# Fitting a minibinder to a phage tail assembly chaperone

The surface covered by this binder was a largely hydrophobic stretch of helices, bordered by a polar, positively charged tail. It belonged to TAC, a phage tail assembly chaperone family protein from Comamonas kerstersii. All structures and effects on binding described here were computed, not measured.

The target sequence: MKLSDLQAMGGFVDAEPVKKEVSWKLGGDEHKATVFVVRQPFGKVEAALADAAKDRSQGAQLISMCIRLGEDASEQLTYEQAYNLHPAVAWAFVGVINEVNTPKR

The starting minibinder, 72 residues long: SLFEELSSEEKFYLIIFAQVIIESIYREHGGAENISEEEALKLFKRMFREYSKVEYSEEDIEEIFRLAKAGL

This is the structural model for those sequences.
Amino acid sequence: MKLSDLQAMGGFVDAEPVKKEVSWKLGGDEHKATVFVVRQPFGKVEAALADAAKDRSQGAQLISMCIRLGEDASEQLTYEQAYNLHPAVAWAFVGVINEVNTPKR
Amino acid sequence: SLFEELSSEEKFYLIIFAQVIIESIYREHGGAENISEEEALKLFKRMFREYSKVEYSEEDIEEIFRLAKAGL
Repeated sequence: MKLSDLQAMGGFVDAEPVKKEVSWKLGGDEHKATVFVVRQPFGKVEAALADAAKDRSQGAQLISMCIRLGEDASEQLTYEQAYNLHPAVAWAFVGVINEVNTPKR
Repeated sequence: SLFEELSSEEKFYLIIFAQVIIESIYREHGGAENISEEEALKLFKRMFREYSKVEYSEEDIEEIFRLAKAGL
């Protein structure tokens, strides 16, 4: 068995981004967008958040690590871009990150 | 309760989600000292329910608020 055979069979836990619809309210209007959520290894996320400086936002760090934009999920927010999101947008993004990492019961 | 059934990993993401909401509430009021805990909880419950895809009981939401706030 070659590595490529295992990949073709879906034998890896695939890190392919998960396509999600998000919505938020701003100025009395509802906005909708499509984003992609990268399922990061938990140990990597935990370590990155533990290494963050005292005054860095954990939410912004999580968004930067896990949200992708663009039709091919190739665009990544920097920490600064995530930090400067409007609160409603940040809530929506962290909300879908939570959704992807909390299986339905 | 649903919250008590979550794994440590699931709770970790949920608490970060909750903390983002709480921090935003405080920022909009100019700091935590400018809003009572009772009002912050009321706003938190509304925002949490609006953005969470999983439906939690009121008791779970209050516990999530307490734990998330304690971690700030």

The binder's first helix made most of the contacts, running from target Phe42 to target Trp91, where the second helix joined in. Each mutant was made from the best design so far and compared with it.

## The rim beside the target's tail

In the mutant combining Glu5 to Trp and Tyr56 to Trp, predicted recognition of the target was intact. These binder loop positions had only grazed target Arg105 and Thr102, respectively, and neither tryptophan found a steady partner. The starting design was retained.

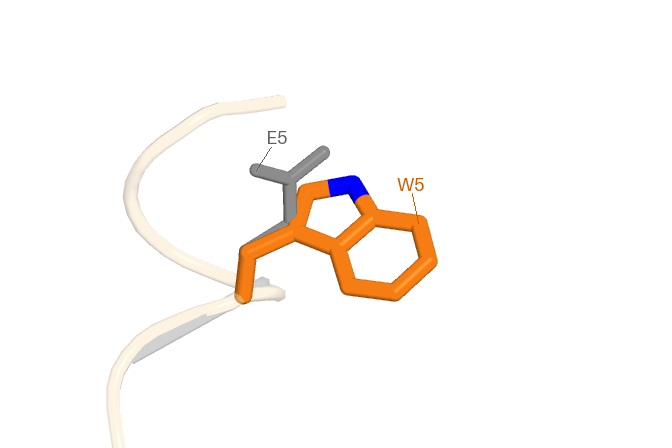
Glu5 to Trp, with the old binder laid onto the new pose, the old side chain gray and the new orange; target residues, blue elsewhere, are too distant to appear. Throughout, dashed lines are the polar contacts of just the one model drawn; some don't hold up in repeat predictions, and the text doesn't count them.

Glu10 to Lys with Ile21 to Ala, both in the first helix, left the binder's modelled hold about as it was. Glu10's salt bridge to target Arg105 disappeared, while the lysine lay against target Thr102 and Pro103. Alanine still touched target Trp91, as isoleucine had. Neither substitution was kept.

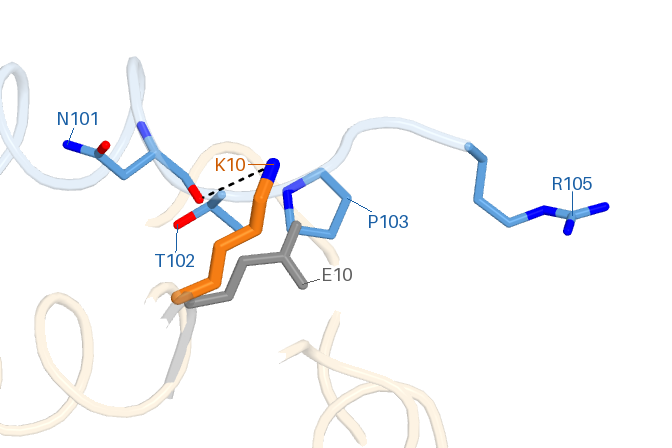
Glu10 to Lys beside target Asn101, Thr102, Pro103 and Arg105.

With Leu6 to Glu and Glu10 to Phe, the complex was predicted to stay about as stable as before. Binder loop position 6 lost its faint contact with the target's tail, and Phe10 merely brushed target Asn98, Thr102 and Lys104. The salt bridge again seemed dispensable, but this pair was not adopted either.

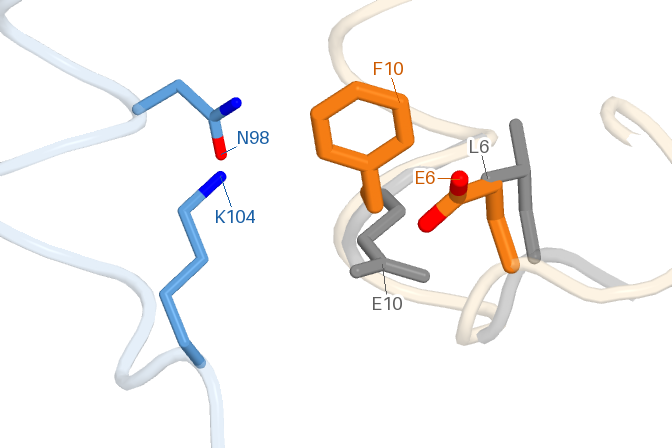
Glu10 to Phe and Leu6 to Glu near target Asn98 and Lys104, with the old binder laid onto the new pose.

## The patch around target Phe42 and Leu62

The mutant carrying Tyr13 to Asn and Ser24 to Ala had far weaker predicted binding and was discarded. In the first helix, Tyr13 had nestled among target Phe42, Leu62, Ile97 and Asn101, while Ser24 hydrogen-bonded to target Trp91. The mutant could not be placed reliably, but a short, polar asparagine probably filled the tyrosine's space poorly.

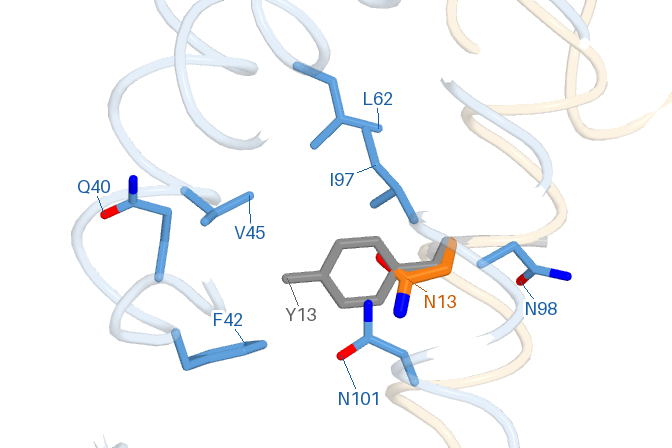
Tyr13 to Asn among target residues including Phe42, Leu62, Ile97 and Asn101.

The model suggested that Tyr13 to Trp with Leu14 to Phe left affinity lower than before, so both were dropped. Binder Leu14 had shared a backbone hydrogen bond with target Asn98. Two enlarged neighbours may have crowded the site, although no dependable structure emerged to show it.

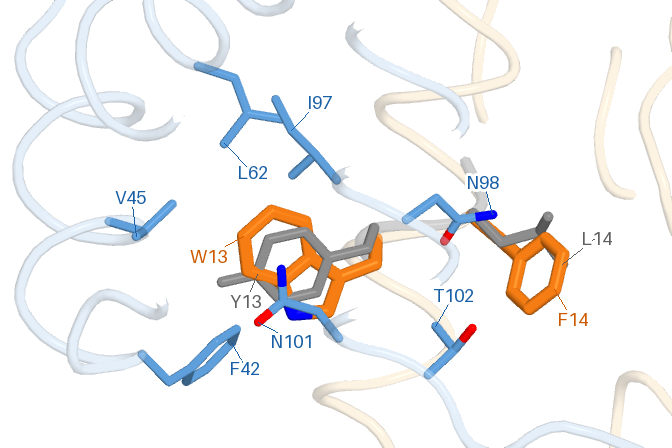
Tyr13 to Trp and Leu14 to Phe near target Phe42, Leu62, Ile97 and Asn98.

In the Tyr13 to Gln mutant, computed recognition was far poorer, and the tyrosine stayed. The new contacts were uncertain, but this lone substitution tied the loss to position 13. A flexible amide apparently could not replace an aromatic ring against the target's hydrophobic side chains.

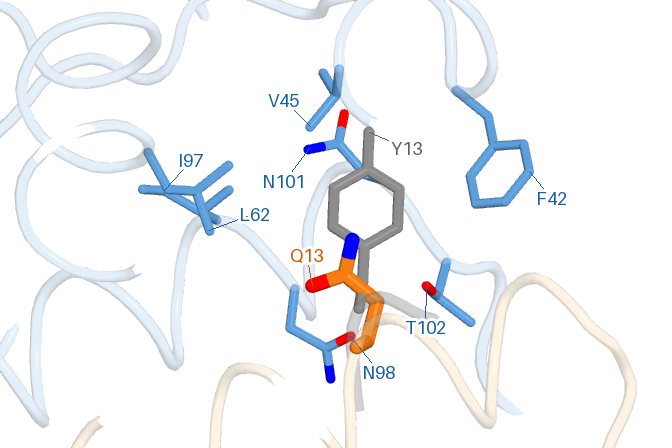
Tyr13 to Gln facing target Phe42, Val45, Leu62 and Ile97.

Glu10 to Ala with Phe12 to Ile left the predicted hold far looser, and the pair was rejected. Binder Phe12 had covered target Phe42, Val45 and Leu49, whereas the mutant had no clear placement. Since earlier mutants had tolerated losing Glu10's salt bridge, the missing ring was the likelier cause, though it was not tested alone.

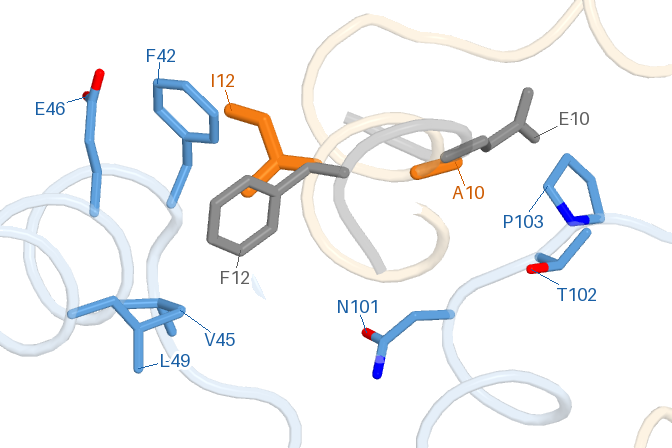
Phe12 to Ile and Glu10 to Ala, with target Phe42, Val45, Leu49 and Pro103.

## The second helix's edge and the first helix's face

Owing to Glu50 to Tyr, the modelled complex weakened, so glutamate remained. This second-helix residue had only skimmed target Lys25, and the mutant's position was unresolved. Losing an attraction between opposite charges may have mattered, but so slight a contact explained little.

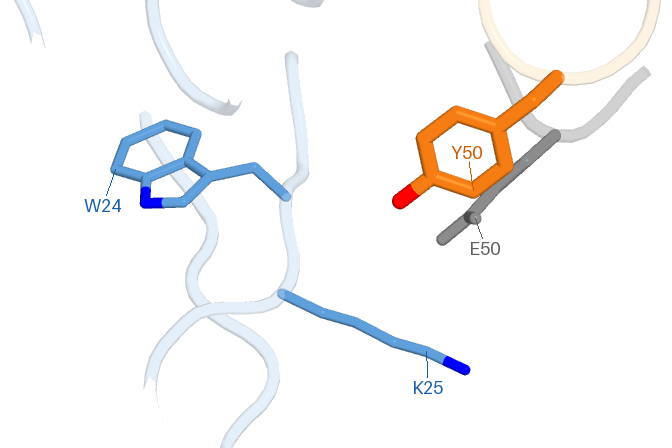
Glu50 to Tyr beside target Trp24 and Lys25.

For Glu5 to Asn with Ile16 to Asn, computed binding was weaker than that of the best design so far, and neither was kept. Binder Glu5 was peripheral, but Ile16 had rested on target Gln58 and Leu62. No reliable arrangement emerged; burying a polar amide beside leucine was plausibly costly.

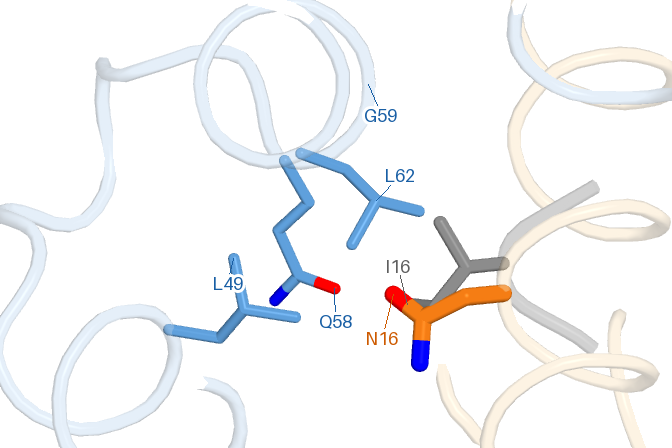
Ile16 to Asn near target Leu49, Gln58, Gly59 and Leu62.

The model put affinity far lower after Glu5 to Ser and Tyr13 to Asn, which were also set aside. Binder Glu5 had had little contact to lose, and although the mutant's contacts were unknown, the result matched the other polar replacements of Tyr13.

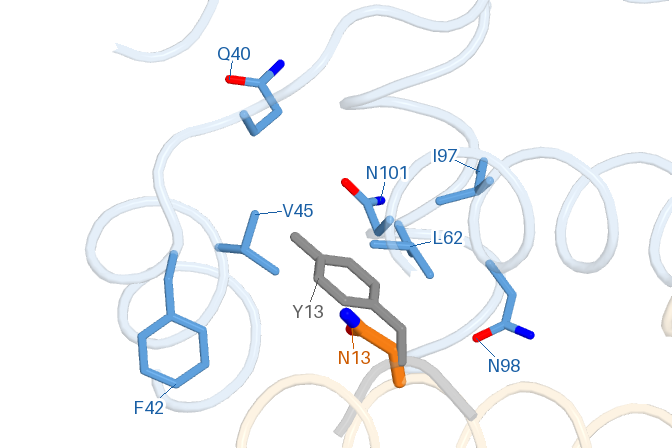
Tyr13 to Asn with target Phe42, Val45, Leu62 and Asn101.

In the mutant pairing Phe12 to Met with Tyr56 to Leu, predicted recognition was poorer, leaving the starting design in place. Binder Tyr56 had scarcely reached target Thr102. Methionine, though hydrophobic, may have lacked the flat face that Phe12 offered the patch at target Phe42, but there was no trustworthy structure to confirm this.

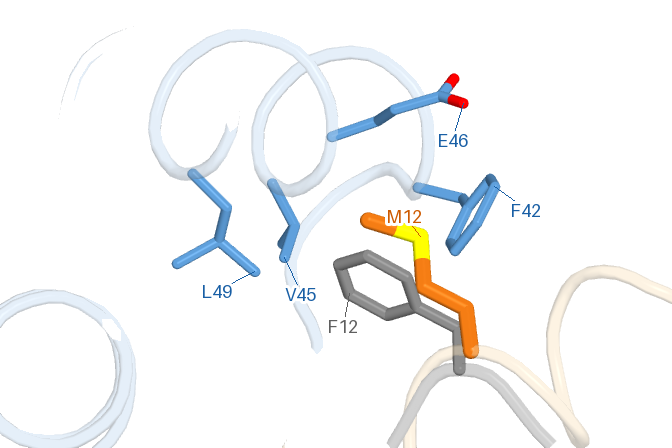
Phe12 to Met against target Phe42, Val45, Glu46 and Leu49.

## Along the target helix bearing Trp91

Val20 to Ile with Ala70 to Glu left the binder's predicted hold tighter, and this became the best design so far. In the first helix, valine had touched target Val94; isoleucine, one carbon larger, also reached target Gly59, Pro87 and Ala90. Position 70, in the third helix, made no lasting contact before or after. Fuller hydrophobic packing was a plausible explanation, although the substitutions were never separated.

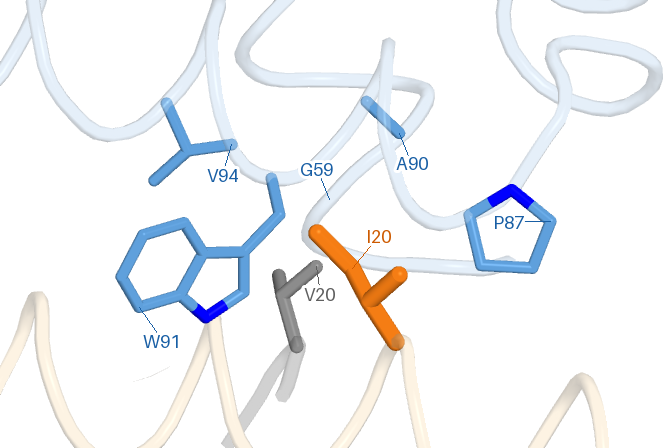
Val20 to Ile among target Gly59, Pro87, Ala90, Trp91 and Val94.

With Ile16 to Ala and Tyr51 to Ile, the computed complex weakened greatly, and both were abandoned. Binder Ile16 had been touching target Leu62 and Val94, while Tyr51, in the second helix, lay over target Pro87, Ala88 and Trp91. The mutant could not be positioned with confidence, perhaps because both helices lost packing at once.

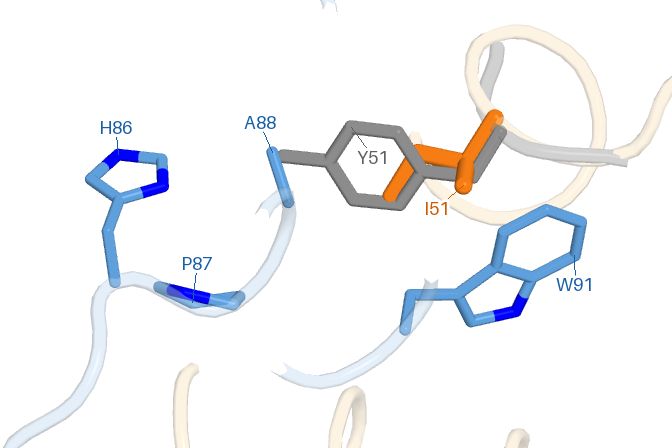
Tyr51 to Ile, laid onto the earlier design's pose, beside target His86, Pro87, Ala88 and Trp91.

The mutant with Ser8 to Pro and Ala18 to Ser had stronger predicted binding, and both substitutions were carried forward. The contacts did not explain why: position 8 had no steady target partner either way, Ser18 gained only a glancing touch on target Trp91, and binder Ile16 lost contact with target Leu62. Proline often suits the start of a helix, where position 8 sat, so it may have steadied the binder.

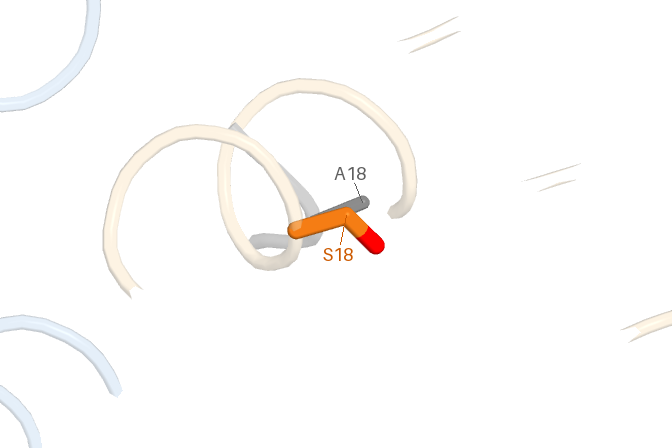
Ala18 to Ser, with no target residue near enough to be drawn.

The model suggested that Tyr13 to Gln with Tyr51 to Met left affinity far lower, so both tyrosines stayed. Tyr13 had been contacting target Phe42, Leu62 and Asn98, while Tyr51 had a backbone hydrogen bond to target Trp91 alongside its packing. The new contacts were unresolved, and since Gln13 had already been damaging alone, methionine's share was unclear.

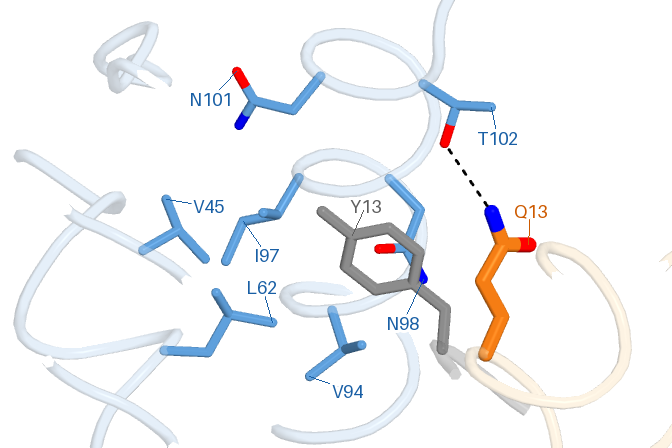
Tyr13 to Gln near target Val45, Leu62, Ile97 and Asn98.

In the Phe17 to Gly mutant, predicted recognition was far better, and the substitution was kept. From the middle of the first helix, phenylalanine had pressed on target Trp91, Val94 and Gly95; glycine only brushed the first two. Binder Leu14 now reached target Trp91, while binder Ile20 and Ser52 lost contact with target Val94 and Trp91, respectively. The ring may have propped the helices apart, and removing it may have let them settle together despite glycine's usual cost to helix stability.

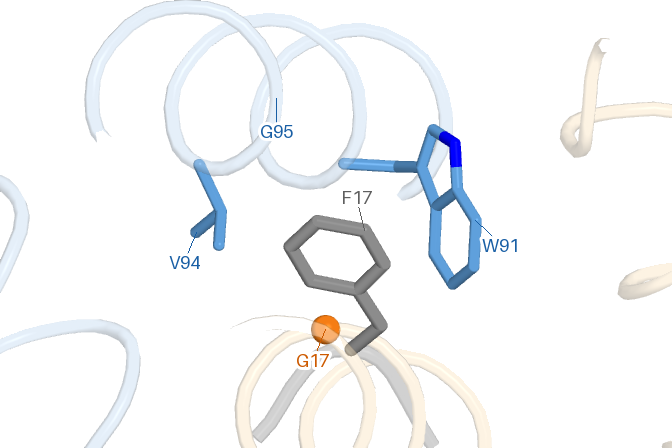
Phe17 to Gly opposite target Trp91, Val94 and Gly95.

## The whole interface

That mutant was the best design overall, with far stronger predicted binding than the start. It carried Ser8 to Pro, Phe17 to Gly, Ala18 to Ser, Val20 to Ile and Ala70 to Glu.

Its sequence: SLFEELSPEEKFYLIIGSQIIIESIYREHGGAENISEEEALKLFKRMFREYSKVEYSEEDIEEIFRLAKEGL

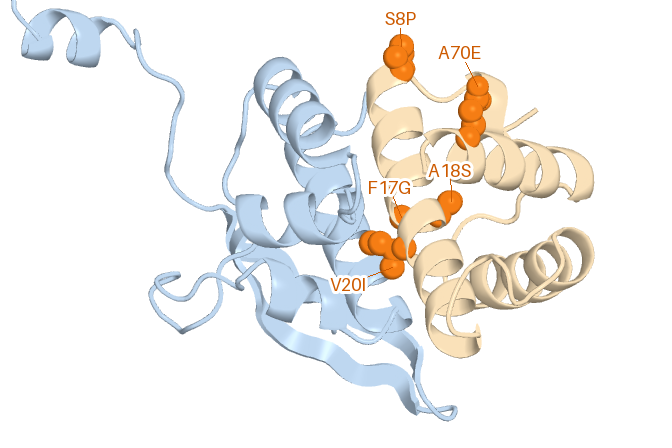
The final complex, with the target pale blue, the binder pale orange and side chains that differ from the start as orange spheres.

The predictions favored a binder anchored on two hydrophobic patches. At one, binder Phe12 covered target Phe42, Val45 and Leu49, while Tyr13 lay against target Leu62 and Ile97 and hydrogen-bonded to Asn101. At the other, binder Leu14, Ile21, Met47, Phe48 and Tyr51 gathered around target Pro87 and Trp91. Between them, the preferred arrangement was isoleucine at binder positions 16 and 20, with tiny glycine at 17.

The evidence was clearest for Tyr13 and Gly17, each tested by a lone substitution; Pro8, Ser18, Ile20 and Glu70 arrived only in pairs. Binder rim positions 5, 6, 10 and 56 tolerated some very different side chains without predicted gain. The predictions argued against polar amides at 13 or 16, enlarging 13 and 14 together, tyrosine at 50 and a bulky ring at 17, and every mutant that gave up the aromatic ring at 12, 13 or 51 was expected to bind more weakly.